Substitutions in a minibinder against an Actinomycetota phosphatase-domain protein

The target was a phosphotyrosine protein phosphatase I domain-containing protein from Actinomycetota, possibly a single domain of it.

Target sequence: MTEPREIVVVCYGNICRSPMGEVLLQRALDERLGEGAILVTSAGIGADDGRPPSQGTIKAMAARGIDLRFTRSTYLTAAHAARAWRLYCMEQYQMDRVRALLDEHPERVMLLDGEEVPDPIGSGQQIYDEVALQIERLLPAVVDDIARAISAEEAPV

Starting binder, 63 residues: SVARRYRELGQLYAENGGNKEPREIALMFYRMAFALYNRLGDSRDARRVAEQYRELLERARRQ

Predicted starting complex, target first:
């Protein structure tokens, strides 16, 4: 049996934005493609391994019924990026840095529907909640594009 | 390794995976292990933990 596709959601520290992106995208893909059809993970281009998410992120996801208290950060390596089917970055400079790590197919490194998601670090809870809402707004188009890409790969030729 | 420890934590919580809360915790640990196995280039263990992920979802569906 082949390894399932991995999508990696990327930000800088993997404690604010990309943990939200991970769990919200996983839920949306499970609904659209079936539970576990794609595994979504997250990592950070400047992360320390093993850090808990920010409290703002934990609270924003708890309001959506998602418990992130056990989630821990992961550093994004070139080896990890190379194995991912796609990577979704929060900011342009992150996308550019990840693309520079890849030998092949840099086009699989993207923004969420072409839009940057600003860093909420150092802000009040309202800004974290706004980041979560922005991600949710972007996800339908992202999920549609993923579904189309998978259909194209699996179509008979 | 940290990847193995995450997978083992996923297994621990999956023992009570009939209940939603421990099931969701198990799935989260399995995804974290999956990411680390892919970071290591360990395709065999990445496939194994992905299978554990899917098996847990399948067991829950049969409930």

Every structure and every verdict on binding here came from computed predictions, and none was measured.

The first variant combined F34Q and R39K in the binder's second helix. In the starting design, the initial parent, F34 lay against target E3, P4, E6 and L39. Binder R39 formed a salt bridge with target D49, hydrogen-bonded to the Y75 backbone and touched T77 and H80. With both substitutions, predicted affinity fell steeply. The variant could not be placed reliably on the target, and neither change could be blamed alone.

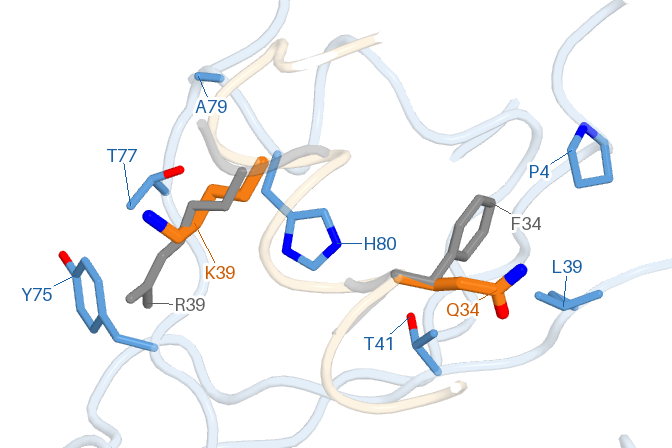
F34Q and R39K laid onto the parent's pose near target P4, L39, Y75 and H80, with old side chains gray, new ones orange and target residues blue. Throughout, dashed lines are the polar contacts of just the one model drawn; only those that persist from model to model count as bonds in the text.

F29W enlarged a second-helix ring that rested on target F70. Checked computationally, it looked like a major downgrade. W29 lay against target R72 instead, while binder M28 left target F70 and T71 for L68. The bulkier indole probably did not fit beside F70 and disturbed the neighboring packing.

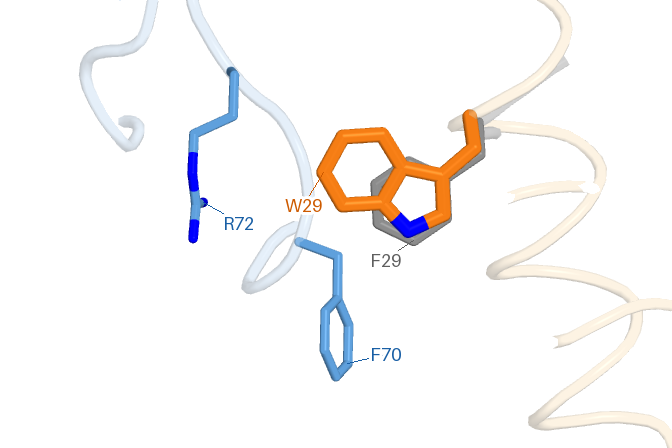
F29W with target F70 and R72.

R39K was next paired with A50L. Binder R39 reached target D49, Y75, T77 and H80, and A50, in the third helix, sat against target P4. The prediction flagged affinity as sharply down. K39 kept target D49 and T77 but lost Y75 and H80, while L50 touched target L39 as well as P4. Binder R31 traded its hydrogen bond to the target V40 backbone for contact with L39, and binder S43 lost its bond to target R83. These lost hydrogen bonds may have mattered, though either substitution could have been responsible for the decline.

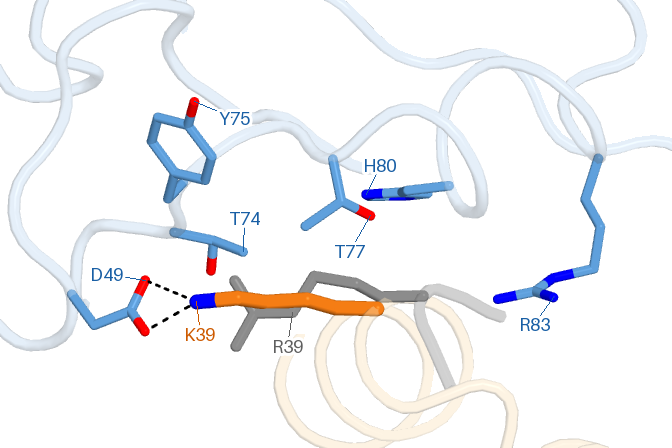
R39K with target D49, Y75, T77 and H80.

F34L alone replaced the binder ring that met target E3, P4, E6 and L39. Modelled binding was severely impaired, and no dependable pose emerged. Since leucine is also hydrophobic, this patch seemed to need the size or flat face of phenylalanine.

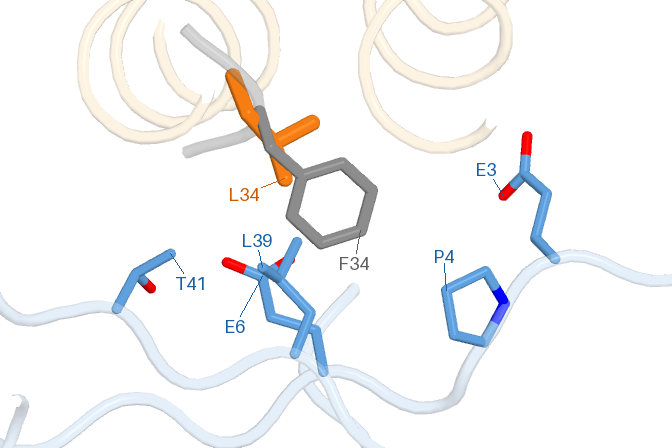
F34L with target E3, P4, E6 and L39.

A35V added two methyl groups where the binder's second helix lay against target T41. Per the model, binding moved far below the parent's. The complex was too uncertain to read, but a branched side chain plausibly had no room where alanine let the helix approach the target strand.

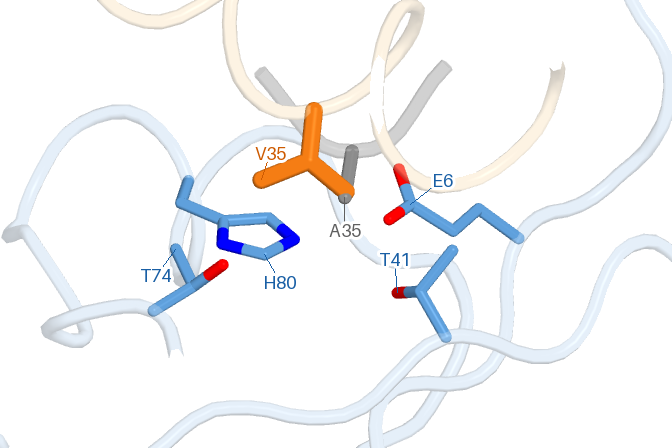
A35V with target E6, T41, T74 and H80.

Y6F and M32L were made together. Binder Y6, in the first helix, only grazed target R72, whereas M32 lay along target T71 and R72. Carrying both, the binder was predicted to lose much of its affinity. It had no trustworthy pose, so contacts could not show whether the missing hydroxyl or the branched leucine was at fault.

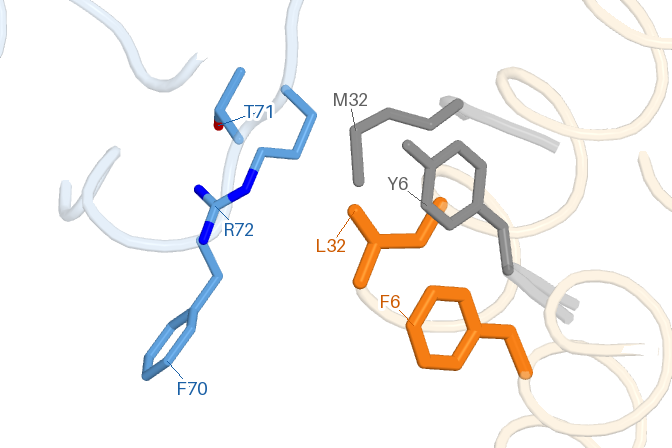
Y6F and M32L with target F70, T71 and R72.

N38S shortened a second-helix residue that hydrogen-bonded to target E6 and R83. In silico, this was a large step down, and the binder's placement became uncertain. Serine was probably too short to reach the partners of the asparagine amide.

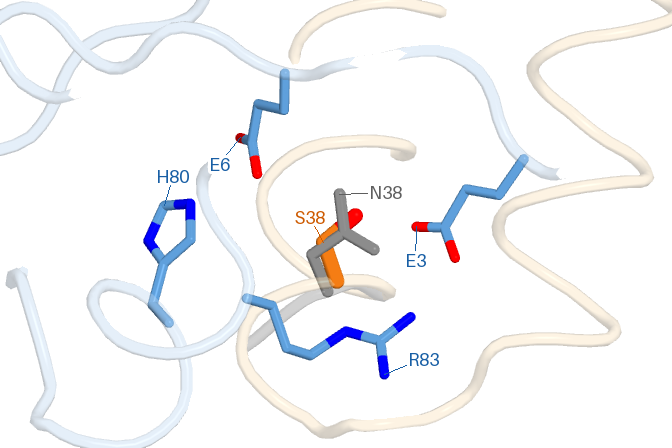
N38S laid onto the parent's pose, with target E3, E6, H80 and R83.

G41A added a methyl group in the loop between the binder's second and third helices, where glycine just brushed target R83. Computed affinity came back far lower, with no credible bound arrangement. So marginal a contact explained little, but the turn may have required backbone angles that favor glycine.

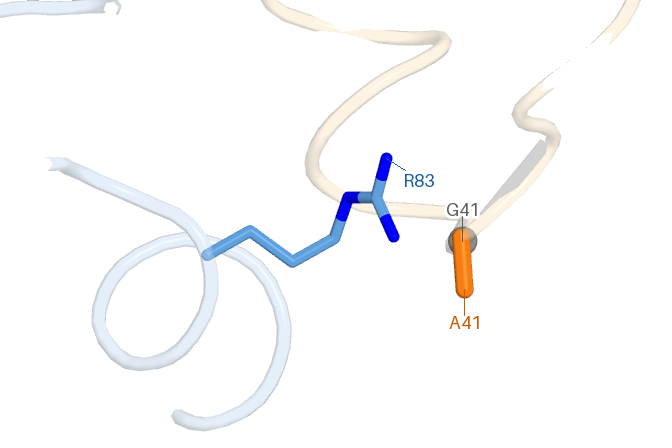
G41A laid onto the parent's pose, with target R83.

E24Q neutralized a second-helix residue that had only glancing contact with target G65. In predicted binding, the variant was improved, and it became the parent. Q24 made no lasting target contact, so no new interaction at that position accounted for the gain. Removing a negative charge may have eased repulsion from target D67, which already lay close to binder E21.

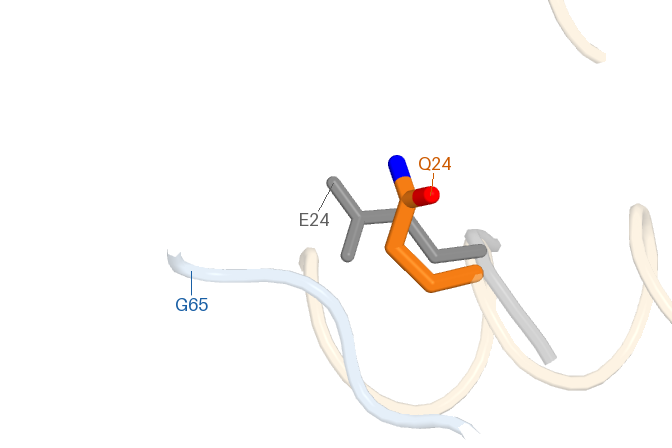
E24Q with target G65.

On the parent carrying E24Q, I25F was combined with G41Y. Binder I25 had rested on target F70, and G41 had skimmed target R83. According to the model, binding dropped a long way, and no reliable pose was found. Losing the loop glycine might have sufficed, given G41A, so the effect of I25F remained unknown.

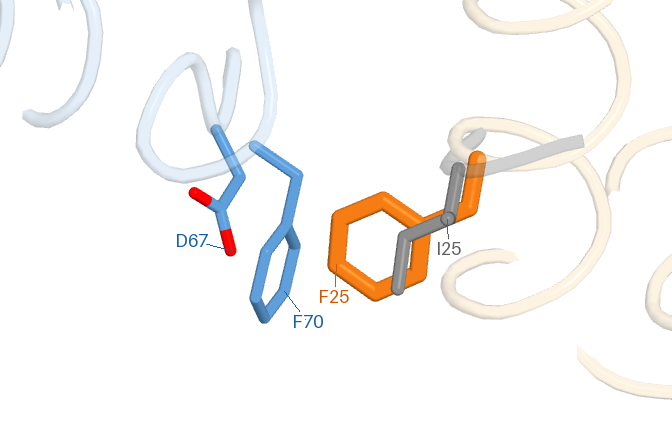
I25F with target D67 and F70.

A35V was tried again on this parent, at the binder alanine facing target T41. With valine there, expected affinity fell heavily. The binder again lacked a convincing placement, supporting the inference that space here was tight.

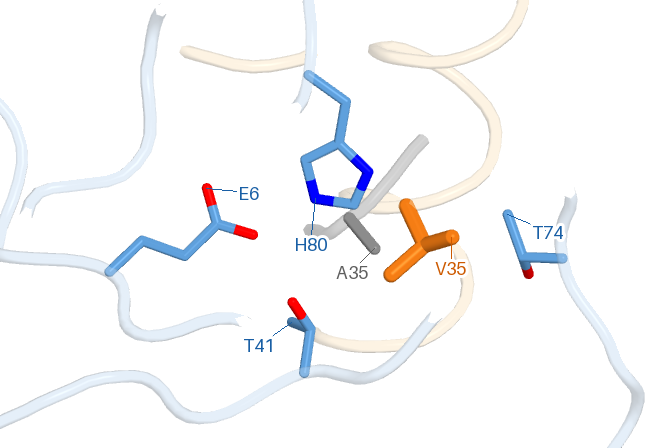
A35V beside target T41, with E6, T74 and H80.

M32Q put a polar side chain of similar length in place of the binder methionine lying on target T71 and R72. The computational check looked like a wash, and the parent was kept. Q32 hydrogen-bonded to the target R72 backbone, and binder R54 lost contact with target G36. The new bond may have roughly repaid the lost packing.

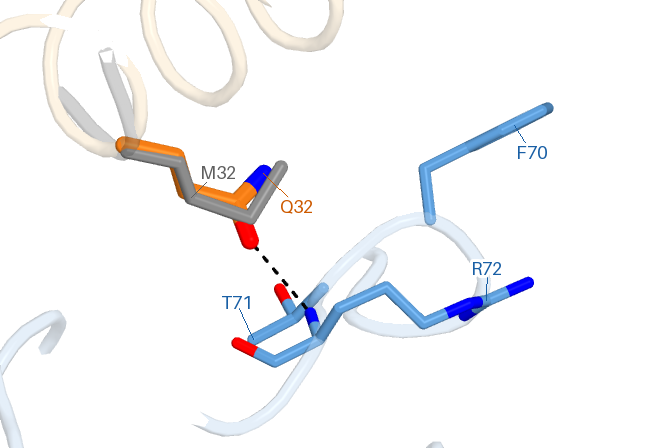
M32Q with target F70, T71 and R72.

F34V came with R47E. In this parent, binder F34 covered target P4, E6 and L39, and R47, in the third helix, touched target P4. Predicted affinity was flagged as much reduced, and the pose was unresolved. Loss of the ring fitted the earlier F34 results, and a glutamate near target E3 could have added repulsion, but the effects were not separated.

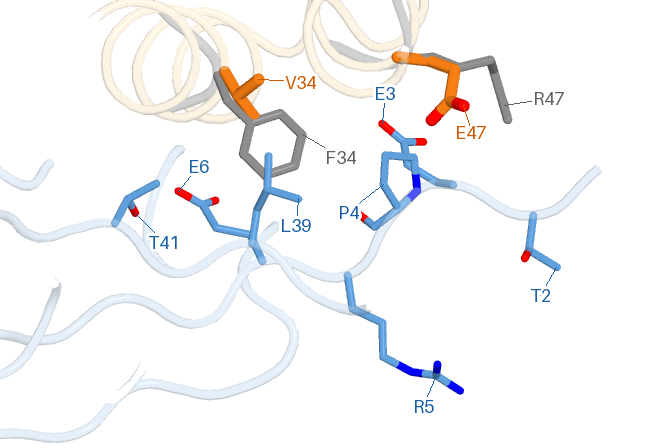
F34V and R47E laid onto the parent's pose, with target E3, P4, E6 and L39.

R47H and L57N changed two third-helix residues, which touched target P4 and E35 respectively. For binding, the variant was modelled as badly impaired. No firm pose was available to interpret. Either substitution might have loosened this helix's hold on the target loops.

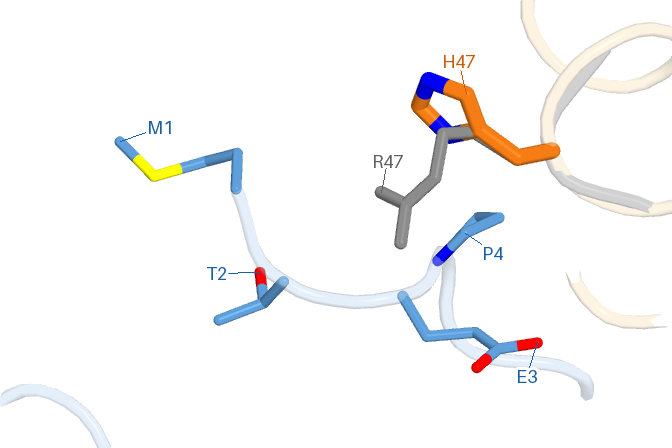
R47H laid onto the parent's pose, with target M1, T2, E3 and P4.

F29L was paired with N38H. Binder F29 had leaned on target F70, and N38 had hydrogen-bonded to target E6 and, through its backbone, R83. Per the model, binding moved neither clearly up nor down, and the parent stayed. L29 had no steady partner, while H38 hydrogen-bonded to target E3 and E6 and touched R83. Binder Y13 gained contact with target F70, and the third helix gained contacts at target E3 and P4 while losing G36. Gains and losses may have cancelled.

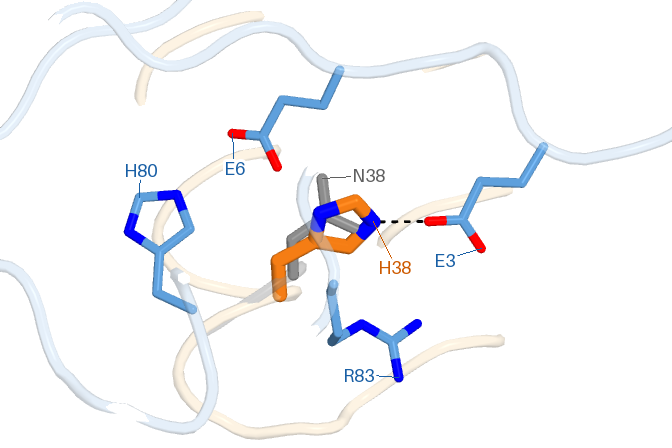
N38H with target E3, E6, H80 and R83.

A50L was then made alone, at the binder alanine against target P4. Checked in silico, it was a substantial downgrade. L50 still touched P4 and binder R31 gained target L39, but binder M28 lost target T71 and binder R54 lost target G36. The larger side chain probably shifted the binder's seating. That could also have explained the earlier result for R39K with A50L, leaving the cost of lysine unsettled.

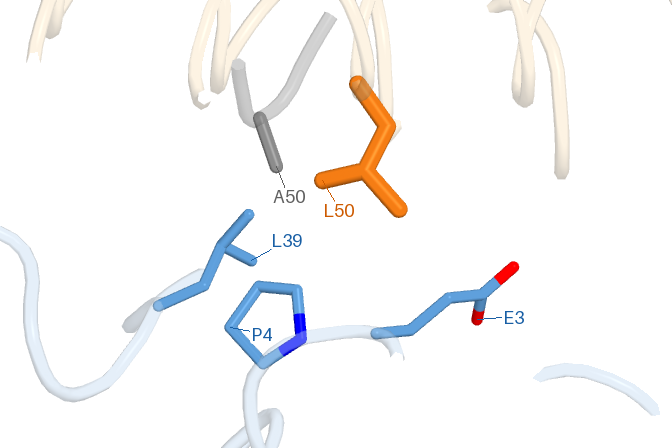
A50L with target E3, P4 and L39.

Y13F was combined with M28I. Binder Y13, in the first helix, scarcely reached target F70, and M28, in the second, lay against target L68 and T71. With this pair, predicted affinity rose, and both were kept. F13 settled against target F70, while I28 only grazed target D67, L68, F70 and T71. Dropping the hydroxyl may have favored ring-to-ring packing, and isoleucine may have left room for it, but neither substitution was tested alone.

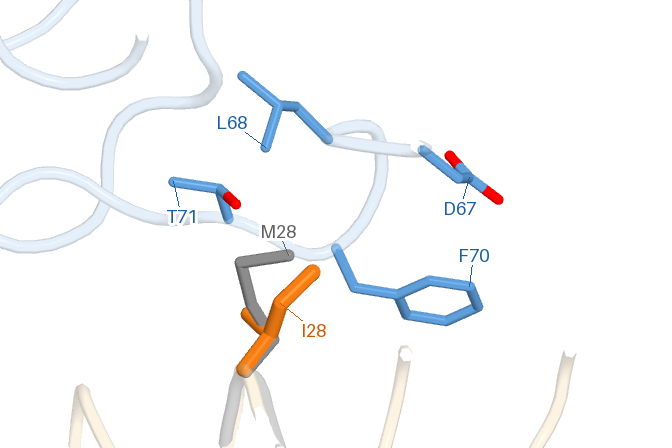
M28I with target D67, L68, F70 and T71.

The best design thus carried Y13F, E24Q and M28I, and was predicted to bind far better than the start, with a confidently modelled interface.

Its sequence: SVARRYRELGQLFAENGGNKEPRQIALIFYRMAFALYNRLGDSRDARRVAEQYRELLERARRQ

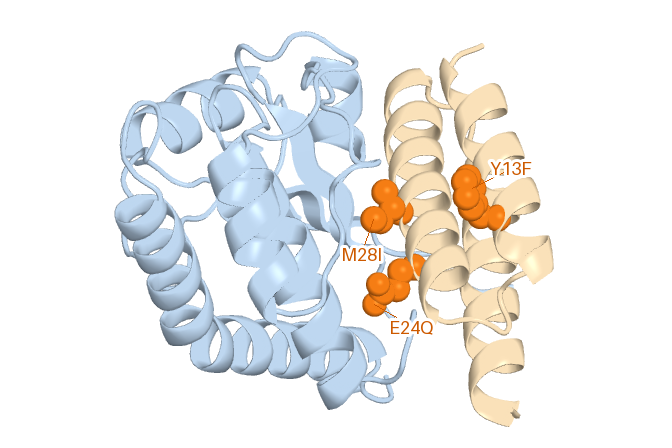
The whole final complex, with the target pale blue, the binder pale orange and side chains that differ from the start as orange spheres.

The predictions favored a binder whose second helix carried most of the interface, with phenylalanine at 34 over target P4, E6 and L39, alanine at 35 against target T41, and a polar residue at 38 long enough to reach target E6. The best design also retained binder R31 and R39, salt-bridged to target E22 and D49, though neither was changed in isolation. Around target F70, the favored binder residues were the hydrophobic F13, I25 and F29, with neutral glutamine at 24 nearby. Binder position 32 accepted methionine or glutamine beside target R72. In the third helix, the preferred design kept a small A50 against target P4, S43 bonded to target R83, R47 paired with target E3, and Y53, R54 and L57 along target E35, G36 and L39.

In the binder, the predictions disfavored smaller, nonaromatic residues at 34, added bulk at 35 or 50, tryptophan at 29, serine at 38 and replacement of the loop glycine at 41. The predicted gains came from modest changes facing the target loop from G65 to T71, with the closely fitted center left intact.